# Editing an antibody against a bacterial cupin domain

The target was a cupin domain-containing protein from Pseudomonadota, and the sequence used here may be just one domain of it.

Target sequence: MPIKLEITIPPHTALPWHQHPVPNTAYVVSGELTVEDRLSGKSLKVSAGQAFAESVNASHRGVTGDKEAVVIVTYSGVEEIPLSIPDKGEKAEFEHIK

The binder was an antibody Fv, made of a heavy and a light variable domain.

Starting design: VH: QVQLVQSGAEVKKPGSSVKVSCKASGGTFRISVISWVRQAPGQGLEWMGWIVPILGMANYAQKFQGRVIITADESSNTAYMELNSLKSEDTAVYYCAKPSPPPDDATISLPGNGFEIWGQGTMVTVSS VL: DIVLTQTPLSLPVSLGDQASISCRSSQSLLASNGNNYLHWYLQKPGQSPKLLIYKASNRASGVPDRFSGSGSGTDFTLKISRVEAEDLGVYFCSQDLYSFTHTFGAGTKLELK

Co-folded model of the target and the binder:
């Protein structure tokens, strides 16, 4: 059963570091989202109209700059497996950044 | 249709903890965004946090960060709010609340349409 | 942090009056999708809050059409065209856009003169 998250991310906001045990696809409806990889420190900018597949079992997060971003995430979930796993020691909360 | 039924009133001493339950019936627990809101006697509403059970994702008000833990048990369609290190100012009615189910029973929106469904409230009294 | 300022804090009325309640946000609640994430609730004595208006202007299910919401950005208004006894209580505005947290206004008590 595909679950969809439609999320409106305010400017200057970082989502929590997390990883996914199963594949998902994200589509940027409006704005721009920077996807950061925790281990490598590399990032990828994703603009409106673009989609990307989030890495399985690799810690990452999305970050907005000066503009709000609207993103649709489609999850390929299985029962009794969480769709998103926060990194150990991380709070599952959004963070304002400067 | 969808109802939220909360556990009963509690009297607690300062420094202890309380865990309030919120059982959902007649609807879509796992796809919900379930919030906790409290109201001290004669005061306004204060949001504490939410959980999205199917995503394993929670968010907390800064004021309660480090003292509140919100969890969910999908097998029992029950959310829990645990508040630690209780003080007299934590005396309040604690509500759980959620939006109406989405029409497709599959889409979670953040932000959303406000809280259409409320539990009956749980009075927690903190006194020495 | 977002601050919601409600005015007035107390609104004495006679039954049948029009009533108007203001909510002002310290930051815009208008998202790029065109929605204003500002909601209105009524709490009657001894009851849980009840959603009246969501996203600034949409009436929740079962809410009479004498309630209407308007505004965009930072300034929002709830209007009651003819106050009835069942409308008495405390009205709260709220927002859920920024940091995915919820903020409530301090409330406006609608009460008989």
């Amino acid at each position: 059963m595909p679950i969809k998250l439609e999320i409106t991310i305010p400017p200057h906001t970082a989502l929590p570091w997390h990883q996914h045990p199963v594949p998902n696809t994200a589509y940027v409806v409006s704005g721009e989202l920077t996807v950061e990889d925790r281990l490598s420190g590399k990032s990828l900018k994703v603009s409106a109209g673009q989609a990307f597949a989030e890495s399985v079992n690799a810690s990452h997060r999305g970050v907005t700059g000066d503009k709000e971003a609207v993103v649709i995430v489609t999850y390929s979930g299985v029962e009794e497996i969480p769709l998103s796993i926060p990194d150990k020691g991380e709070k599952a909360e959004f963070e304002h950044i400067k | 249709q969808v109802q939220l039924v909360q556990s009963g009133a509690e009297v607690k001493k300062p420094g202890s903890s309380v865990k309030v339950s919120c059982k959902a019936s007649g609807g879509t627990f796992r796809i919900s965004v379930i919030s906790w809101v409290r109201q001290a006697p004669g005061q306004g509403l204060e949001w504490m946090g939410w959980i999205v059970p199917i995503l394993g994702m929670a968010n907390y008000a800064q004021k309660f960060q480090g003292r509140v833990i919100i969890t969910a048990d999908e097998s029992s369609n029950t959310a829990y709010m645990e508040l630690n290190s209780l003080k007299s100012e934590d005396t309040a009615v604690y509500y759980c609340a959620k939006p109406s189910p989405p029409p497709d029973d599959a889409t979670i929106s953040l932000p959303g349409n406000g809280f259409e469904i409320w539990g009956q409230g749980t009075m927690v009294t903190v006194s020495s | 942090d977002i601050v919601l300022t409600q005015t007035p804090l107390s609104l004495p009325v006679s039954l049948g009056d029009q009533a108007s309640i203001s909510c002002r946000s310290s930051q815009s609640l208008l998202a790029s999708n065109g929605n204003n994430y500002l909601h209105w609730y009524l709490q009657k004595p001894g009851q849980s809050p009840k959603l009246l208006i969501y996203k600034a202007s949409n009436r929740a299910s079962g809410v009479p059409d004498r309630f209407s919401g308007s505004g965009s950005g930072t300034d929002f208004t709830l209007k009651i065209s003819r106050v009835e006894a069942e409308d008495l209580g405390v009205y709260f505005c709220s927002q859920d856009l920024y940091s995915f947290t919820h903020t409530f206004g301090a409330g406006t008590k609608l009460e008989l003169k």

The site centered on the target's first strand, Lys4 to Ile9, with neighboring strands and loops around it. In the starting design, CDR-H3 ran alongside that strand and paired with its backbone. CDR-H2 covered a largely hydrophobic patch formed by Leu5, Tyr75 and Leu83, while the light chain sat near Pro10 and Glu68.

Antibody residues carry the prefix H: or L:, target residues carry none, and numbering is sequential along each chain. Every structure and every verdict on binding below was computed rather than measured. Each round edited the working design, meaning the best so far, and was compared with it.

## Round 1: H:I108S + L:Y37F

Against the target, the H:I108S + L:Y37F form was predicted to perform far worse than the starting design. H:Ile108, in CDR-H3, had hydrogen-bonded through its backbone to Lys4 and Glu6 while resting its side chain on Leu5. L:Tyr37, in CDR-L1, had made no consistent target contact.

The variant could not be placed reliably, so its contacts are unknown. Serine offers the same backbone groups but little hydrophobic surface, and it favors strands less than isoleucine does. That is a plausible cause, although an indirect effect of L:Y37F cannot be excluded.

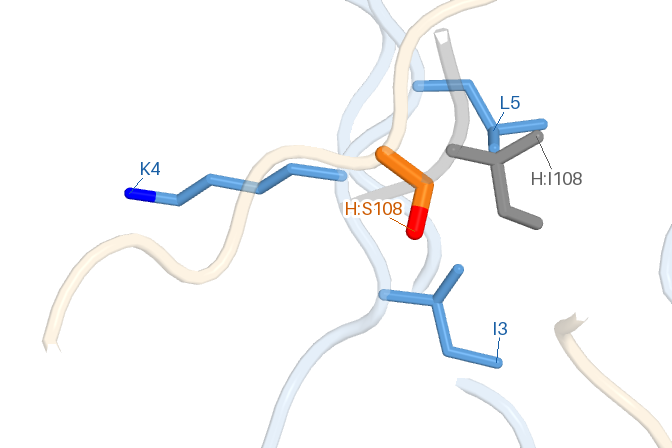
H:I108S beside Ile3, Lys4 and Leu5, with the old side chain in gray, the new one in orange and target residues in blue. These views use one predicted model apiece and draw its polar contacts as dashes; only those that persist from model to model count as bonds in the text.

## Round 2: H:L55H + L:Y98F

H:L55H + L:Y98F probably made a worse binder, according to the prediction. H:Leu55, in CDR-H2, had nestled among Leu5, Tyr75 and Leu83, and L:Tyr98, in CDR-L3, had leaned on Pro10. Again, no trustworthy pose emerged. Histidine's polar ring may have suited the greasy patch poorly, but the loss of the tyrosine hydroxyl was not tested separately.

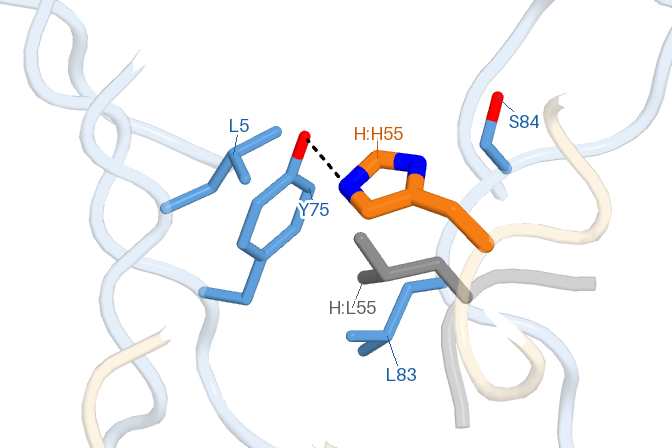
H:L55H with Leu5, Tyr75, Leu83 and Ser84.

## Round 3: H:I31L + H:L55I

Next to the working design, the H:I31L + H:L55I variant was predicted to bind about equally well, and it was not kept. H:Leu31, in CDR-H1, still touched Ile3, and H:Ile55 still met Leu5, Tyr75 and Leu83. Both swaps preserved size and hydrophobicity, which probably explains the tolerance. Elsewhere, gains such as a hydrogen bond from H:Ser109 to Glu6 came with losses such as the backbone bond between H:Leu110 and Thr8.

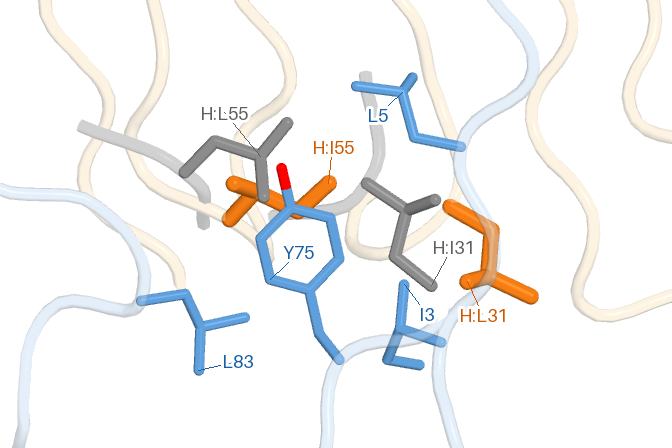
H:L55I and H:I31L with Ile3, Leu5, Tyr75 and Leu83.

## Round 4: H:A106N + L:L97K

The H:A106N + L:L97K form was predicted to outperform the working design, and took its place. In CDR-H3, H:Asn106 kept alanine's backbone hydrogen bond to Lys4 and added contact with Ile3. In CDR-L3, L:Leu97 had only grazed Thr8, whereas L:Lys97 formed a salt bridge with Glu68.

A positive charge beside that acidic residue makes chemical sense, but either edit could have driven the gain. Around them, H:Met57 reached Leu5, H:Tyr60 reached Ala92 and H:Ser109 hydrogen-bonded to Glu6, while H:Ile54 let go of Leu83.

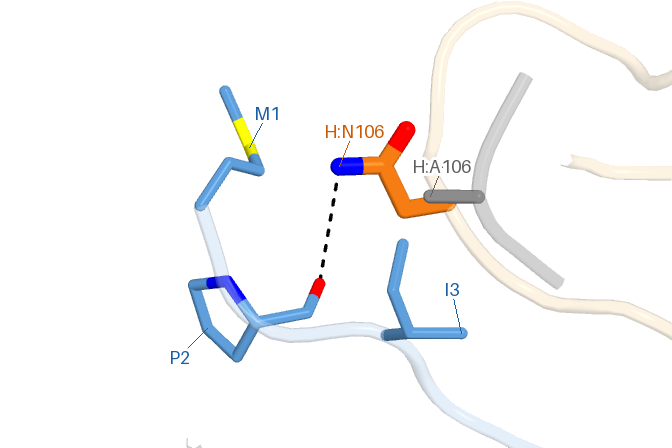
H:A106N near Met1, Pro2 and Ile3.

## Round 5: H:L110Y + L:S32T

The prediction marked H:L110Y + L:S32T as a probably worse binder. H:Leu110, in CDR-H3, had touched Leu5 and made backbone hydrogen bonds to Glu6 and Thr8. Tyrosine kept only the bond to Glu6. In CDR-L1, L:Thr32 preserved serine's hydrogen bond to Ser30. The visible damage was therefore at H:110, where a bulky ring may have disturbed the end of the strand pairing.

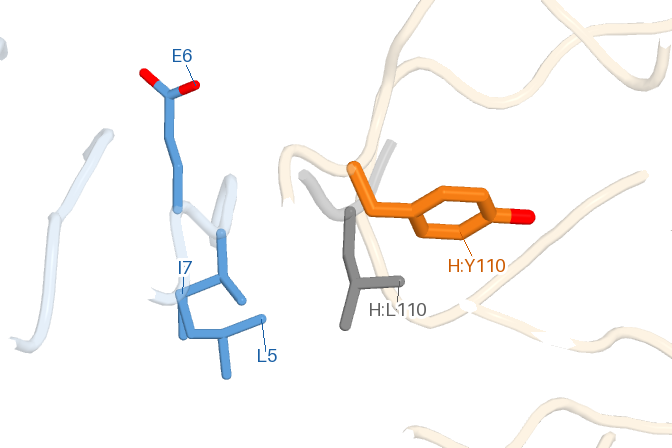
H:L110Y alongside Leu5, Glu6 and Ile7.

## Round 6: H:L55R + L:Y98M

Compared with the working design, the H:L55R + L:Y98M variant was predicted to bind far worse. H:Arg55 still touched Leu5 and gained a salt bridge with Glu93, but it left Leu83 and traded its packing against Tyr75 for a hydrogen bond.

In the working design, L:Tyr98 now lay across Thr8, Ile9, Pro10 and Glu68, also hydrogen-bonding to Glu68. Methionine retained only Pro10, and neighboring L:Ser99 lost both its contact with Ile7 and its backbone pairing with Thr8. The new polar contacts apparently could not make up for poorer packing in both chains.

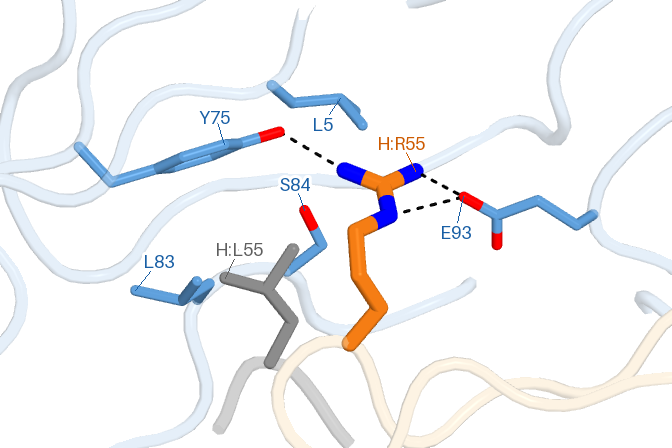
H:L55R with Leu5, Tyr75, Leu83, Ser84 and Glu93.

## Round 7: H:N106L + L:S99M

Against the target, the H:N106L + L:S99M form fared far worse than the working design in the prediction. H:Leu106 kept the backbone bond to Lys4 but touched Met1 instead of Ile3. L:Met99, in CDR-L3, kept the Ile7 contact and the backbone pairing with Thr8, but lacked the hydroxyl through which serine had also bonded to Thr8's backbone.

H:Ile31, H:Met57 and H:Tyr60 lost their contacts too, while H:Ile54 and H:Leu110 gained some. Larger hydrophobic side chains may have unsettled the fit along the strand, though these changes only partly explain so large a drop.

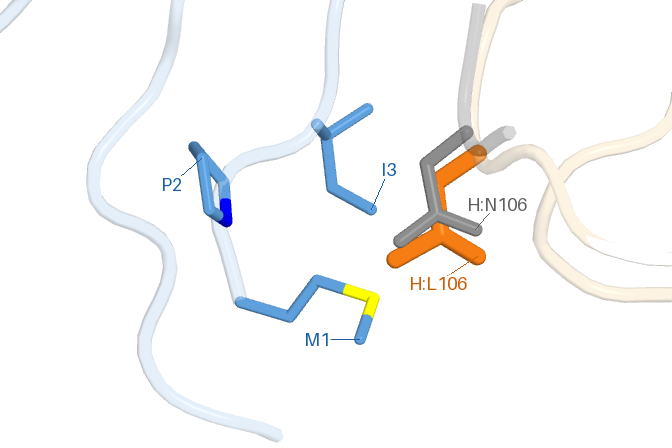
H:N106L near Met1, Pro2 and Ile3.

## Round 8: H:I54T + L:F100V

H:I54T + L:F100V was computed to be, in all likelihood, a worse binder. In CDR-H2, H:Thr54 maintained isoleucine's contact with Ile3, though with a more polar side chain. In CDR-L3, L:Phe100 had spanned Ile7, Leu15 and Phe94. Valine touched Pro10 and Phe94 but reached neither Ile7 nor Leu15. Both edits removed hydrophobic surface, and both may have contributed.

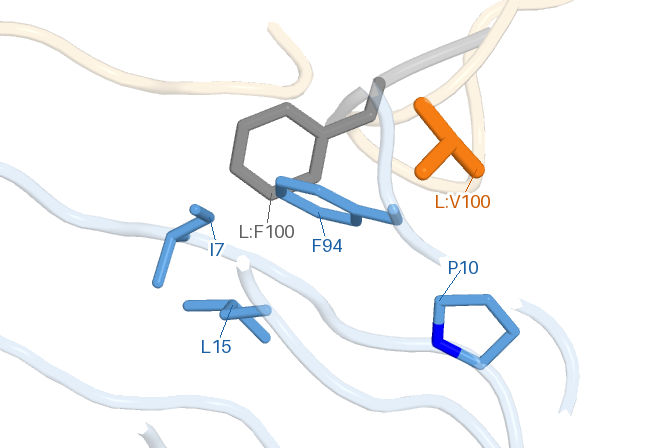
L:F100V with Ile7, Pro10, Leu15 and Phe94.

## Round 9: H:L55I + H:M57L

Beside the working design, the H:L55I + H:M57L variant had about the same predicted binding and was set aside. Isoleucine again reproduced leucine's contacts with Leu5, Tyr75 and Leu83. Nearby in CDR-H2, H:Leu57 only brushed Leu5, which the longer methionine had pressed against. That contact seemed to matter little while H:55 still covered the patch.

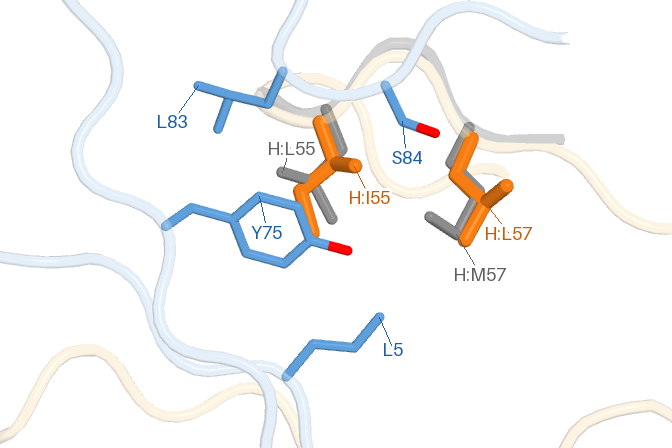
H:L55I and H:M57L with Leu5, Tyr75, Leu83 and Ser84.

## Round 10: H:L55A + L:Y98V

The H:L55A + L:Y98V form was predicted to perform worse than the working design. H:Ala55 gave up Leu5, Tyr75 and Leu83, making only a backbone hydrogen bond to Ser84. L:Val98 held none of tyrosine's contacts from Thr8 to Pro10 or with Glu68. Other contacts rearranged, with H:Trp50 and H:Met57 settling against Phe94. Both new side chains were probably too short to fill the spaces they inherited.

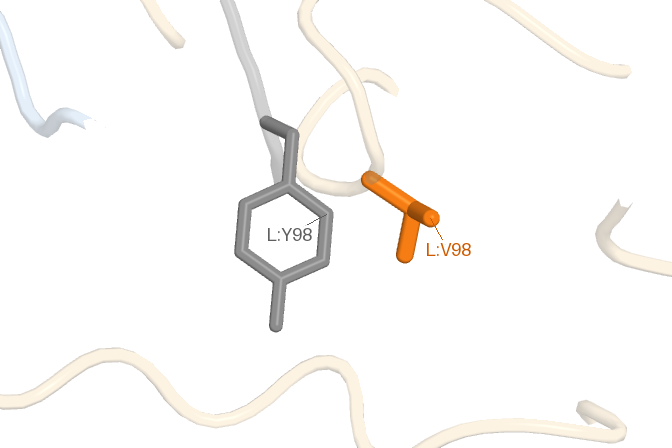
L:Y98V, shown with the old binder laid onto the new pose and no target residue close enough to draw.

## Round 11: H:I54W + H:N59Y

By prediction, H:I54W + H:N59Y probably weakened binding. Yet both CDR-H2 positions gained contacts. H:Trp54 added Tyr75 and Leu83 to isoleucine's Ile3. H:Tyr59 lay against Pro16, Ala92, Glu93 and Phe94, whereas asparagine had only skimmed Ala92 to Phe94.

However, H:Leu55 and H:Met57 both lost Leu5. The big rings may have shifted the loop off that residue, a reminder that broader contact need not mean a better fit.

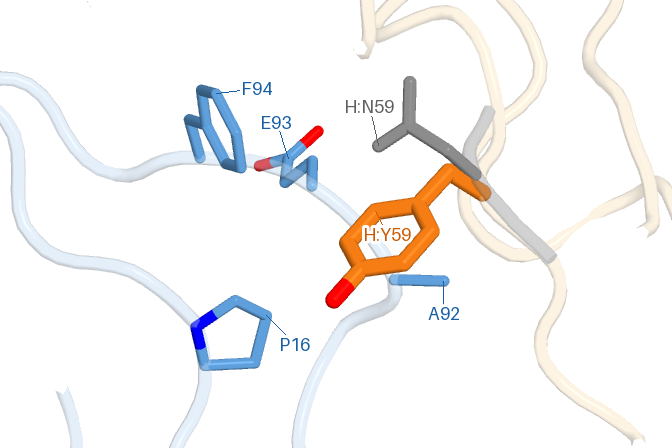
H:N59Y with Pro16, Ala92, Glu93 and Phe94.

## Round 12: H:S109R + L:A31I

Next to the working design, the H:S109R + L:A31I variant was predicted to bind better, and both edits were carried forward. In CDR-H3, H:Ser109 had hydrogen-bonded to Glu6. Arginine lay along that residue and formed a salt bridge with it, offering both length and opposite charge. In CDR-L1, L:Ile31 lightly touched Thr8, Val70 and Glu68, where alanine had grazed only Glu68. The arginine made the clearer new interaction, but neither edit was tested alone.

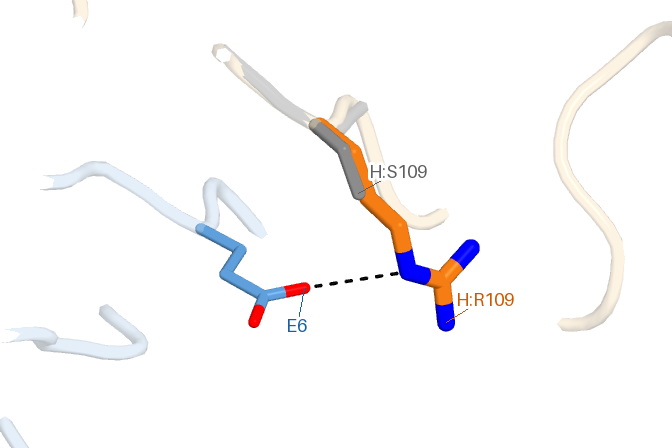
H:S109R next to Glu6.

## Round 13: H:L55V + L:F100Y

Against the target, the H:L55V + L:F100Y form was expected to do worse than the working design. H:Val55 kept Tyr75 and Leu83 and gained a backbone bond with Ser84, but it lost Leu5, as did H:Met57. L:Tyr100 kept phenylalanine's contact with Phe94 and added Pro10. As in round 11, uncovering Leu5 was a plausible cause, although the added hydroxyl at L:100 could also have cost something.

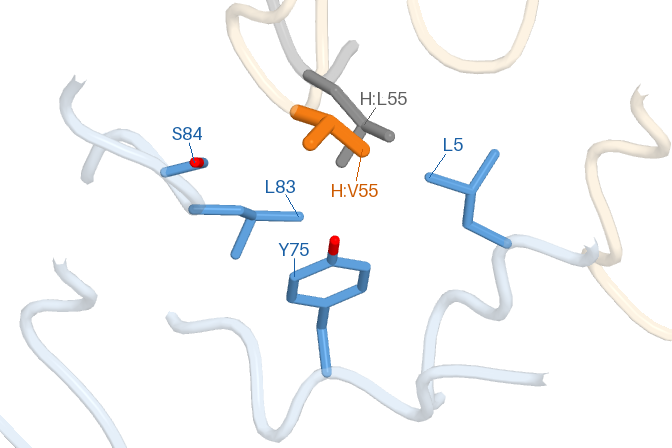
H:L55V with Leu5, Tyr75, Leu83 and Ser84.

## Round 14: H:R109K + L:Y98F

H:R109K + L:Y98F was probably a neutral change for predicted binding, so the working design stayed. H:Lys109 still lay against Glu6, but without the salt bridge. L:Phe98 kept tyrosine's packing with Thr8, Ile9, Pro10 and Glu68, losing only the hydrogen bond to Glu68.

Neither polar interaction therefore looked essential while the packing survived. This also pointed toward H:L55H as the problem in round 2, although the surrounding design had changed since then.

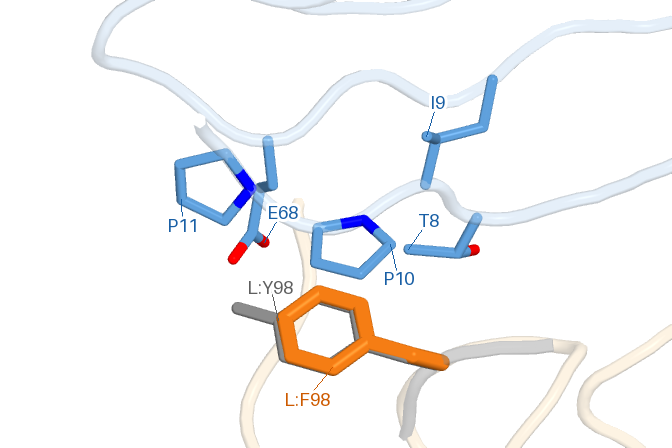
L:Y98F with Thr8, Ile9, Pro10, Pro11 and Glu68.

## Round 15: H:S100Y + L:I31H

Relative to the working design, the H:S100Y + L:I31H variant was predicted to bind better, and it was adopted. L:His31 turned isoleucine's glancing touches into firm contact with Thr8 and Val70, and it hydrogen-bonded to Thr8. A ring that can both pack and bond suits this partly polar surface. H:100, in CDR-H3, had no lasting target contact as serine or tyrosine, so the contacts cannot explain any part it played.

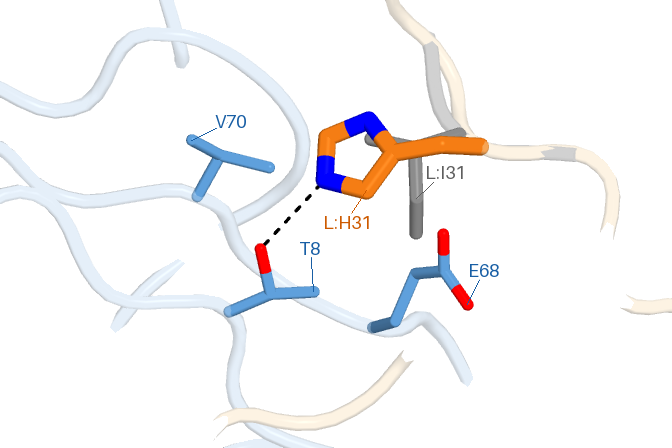
L:I31H with Thr8, Glu68 and Val70.

## The final design

The best design overall came from round 15. It carried H:S100Y + H:A106N + H:S109R + L:A31H + L:L97K, with L:31 having passed through isoleucine. It was predicted to bind far better than the starting design, although confidence in its modelled interface was only moderate.

Final design: VH: QVQLVQSGAEVKKPGSSVKVSCKASGGTFRISVISWVRQAPGQGLEWMGWIVPILGMANYAQKFQGRVIITADESSNTAYMELNSLKSEDTAVYYCAKPYPPPDDNTIRLPGNGFEIWGQGTMVTVSS VL: DIVLTQTPLSLPVSLGDQASISCRSSQSLLHSNGNNYLHWYLQKPGQSPKLLIYKASNRASGVPDRFSGSGSGTDFTLKISRVEAEDLGVYFCSQDKYSFTHTFGAGTKLELK

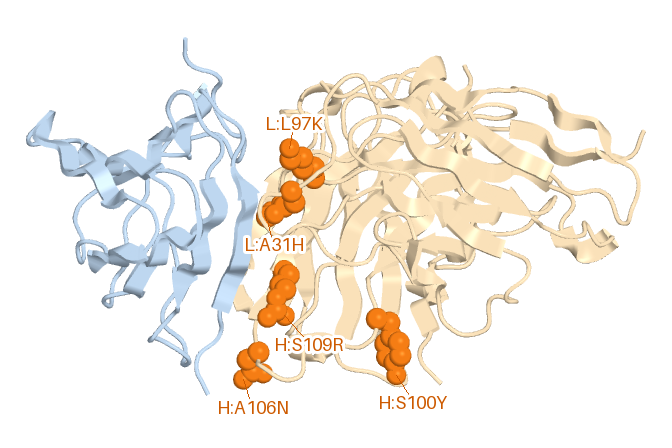
The whole final complex, with the target in pale blue, the binder in pale orange and side chains that differ from the start as orange spheres.

## What this target wants from a binder

Edits always came in pairs, so these preferences are inferences. The predictions favored backbone pairing along the target's first strand, with H:Asn106, H:Ile108 and H:Leu110 holding Lys4, Glu6 and Thr8, and L:Ser99 also bonding to Thr8. Serine at H:108, tyrosine at H:110, and leucine at H:106 together with methionine at L:99 all appeared in poorer designs.

They also favored well-fitted hydrophobic side chains: leucine or isoleucine at H:55 to cover Leu5, Tyr75 and Leu83, tyrosine or phenylalanine at L:98 over Thr8 to Pro10, and phenylalanine at L:100 by Ile7 and Phe94. At the more polar positions, they favored lysine at L:97 facing Glu68, arginine or lysine at H:109 along Glu6, and histidine at L:31 against Thr8 and Val70.

On the same computed evidence, the things to avoid were small, polar or charged residues at H:55, loss of the ring at L:98 or L:100, and added bulk in CDR-H2 that left Leu5 uncovered.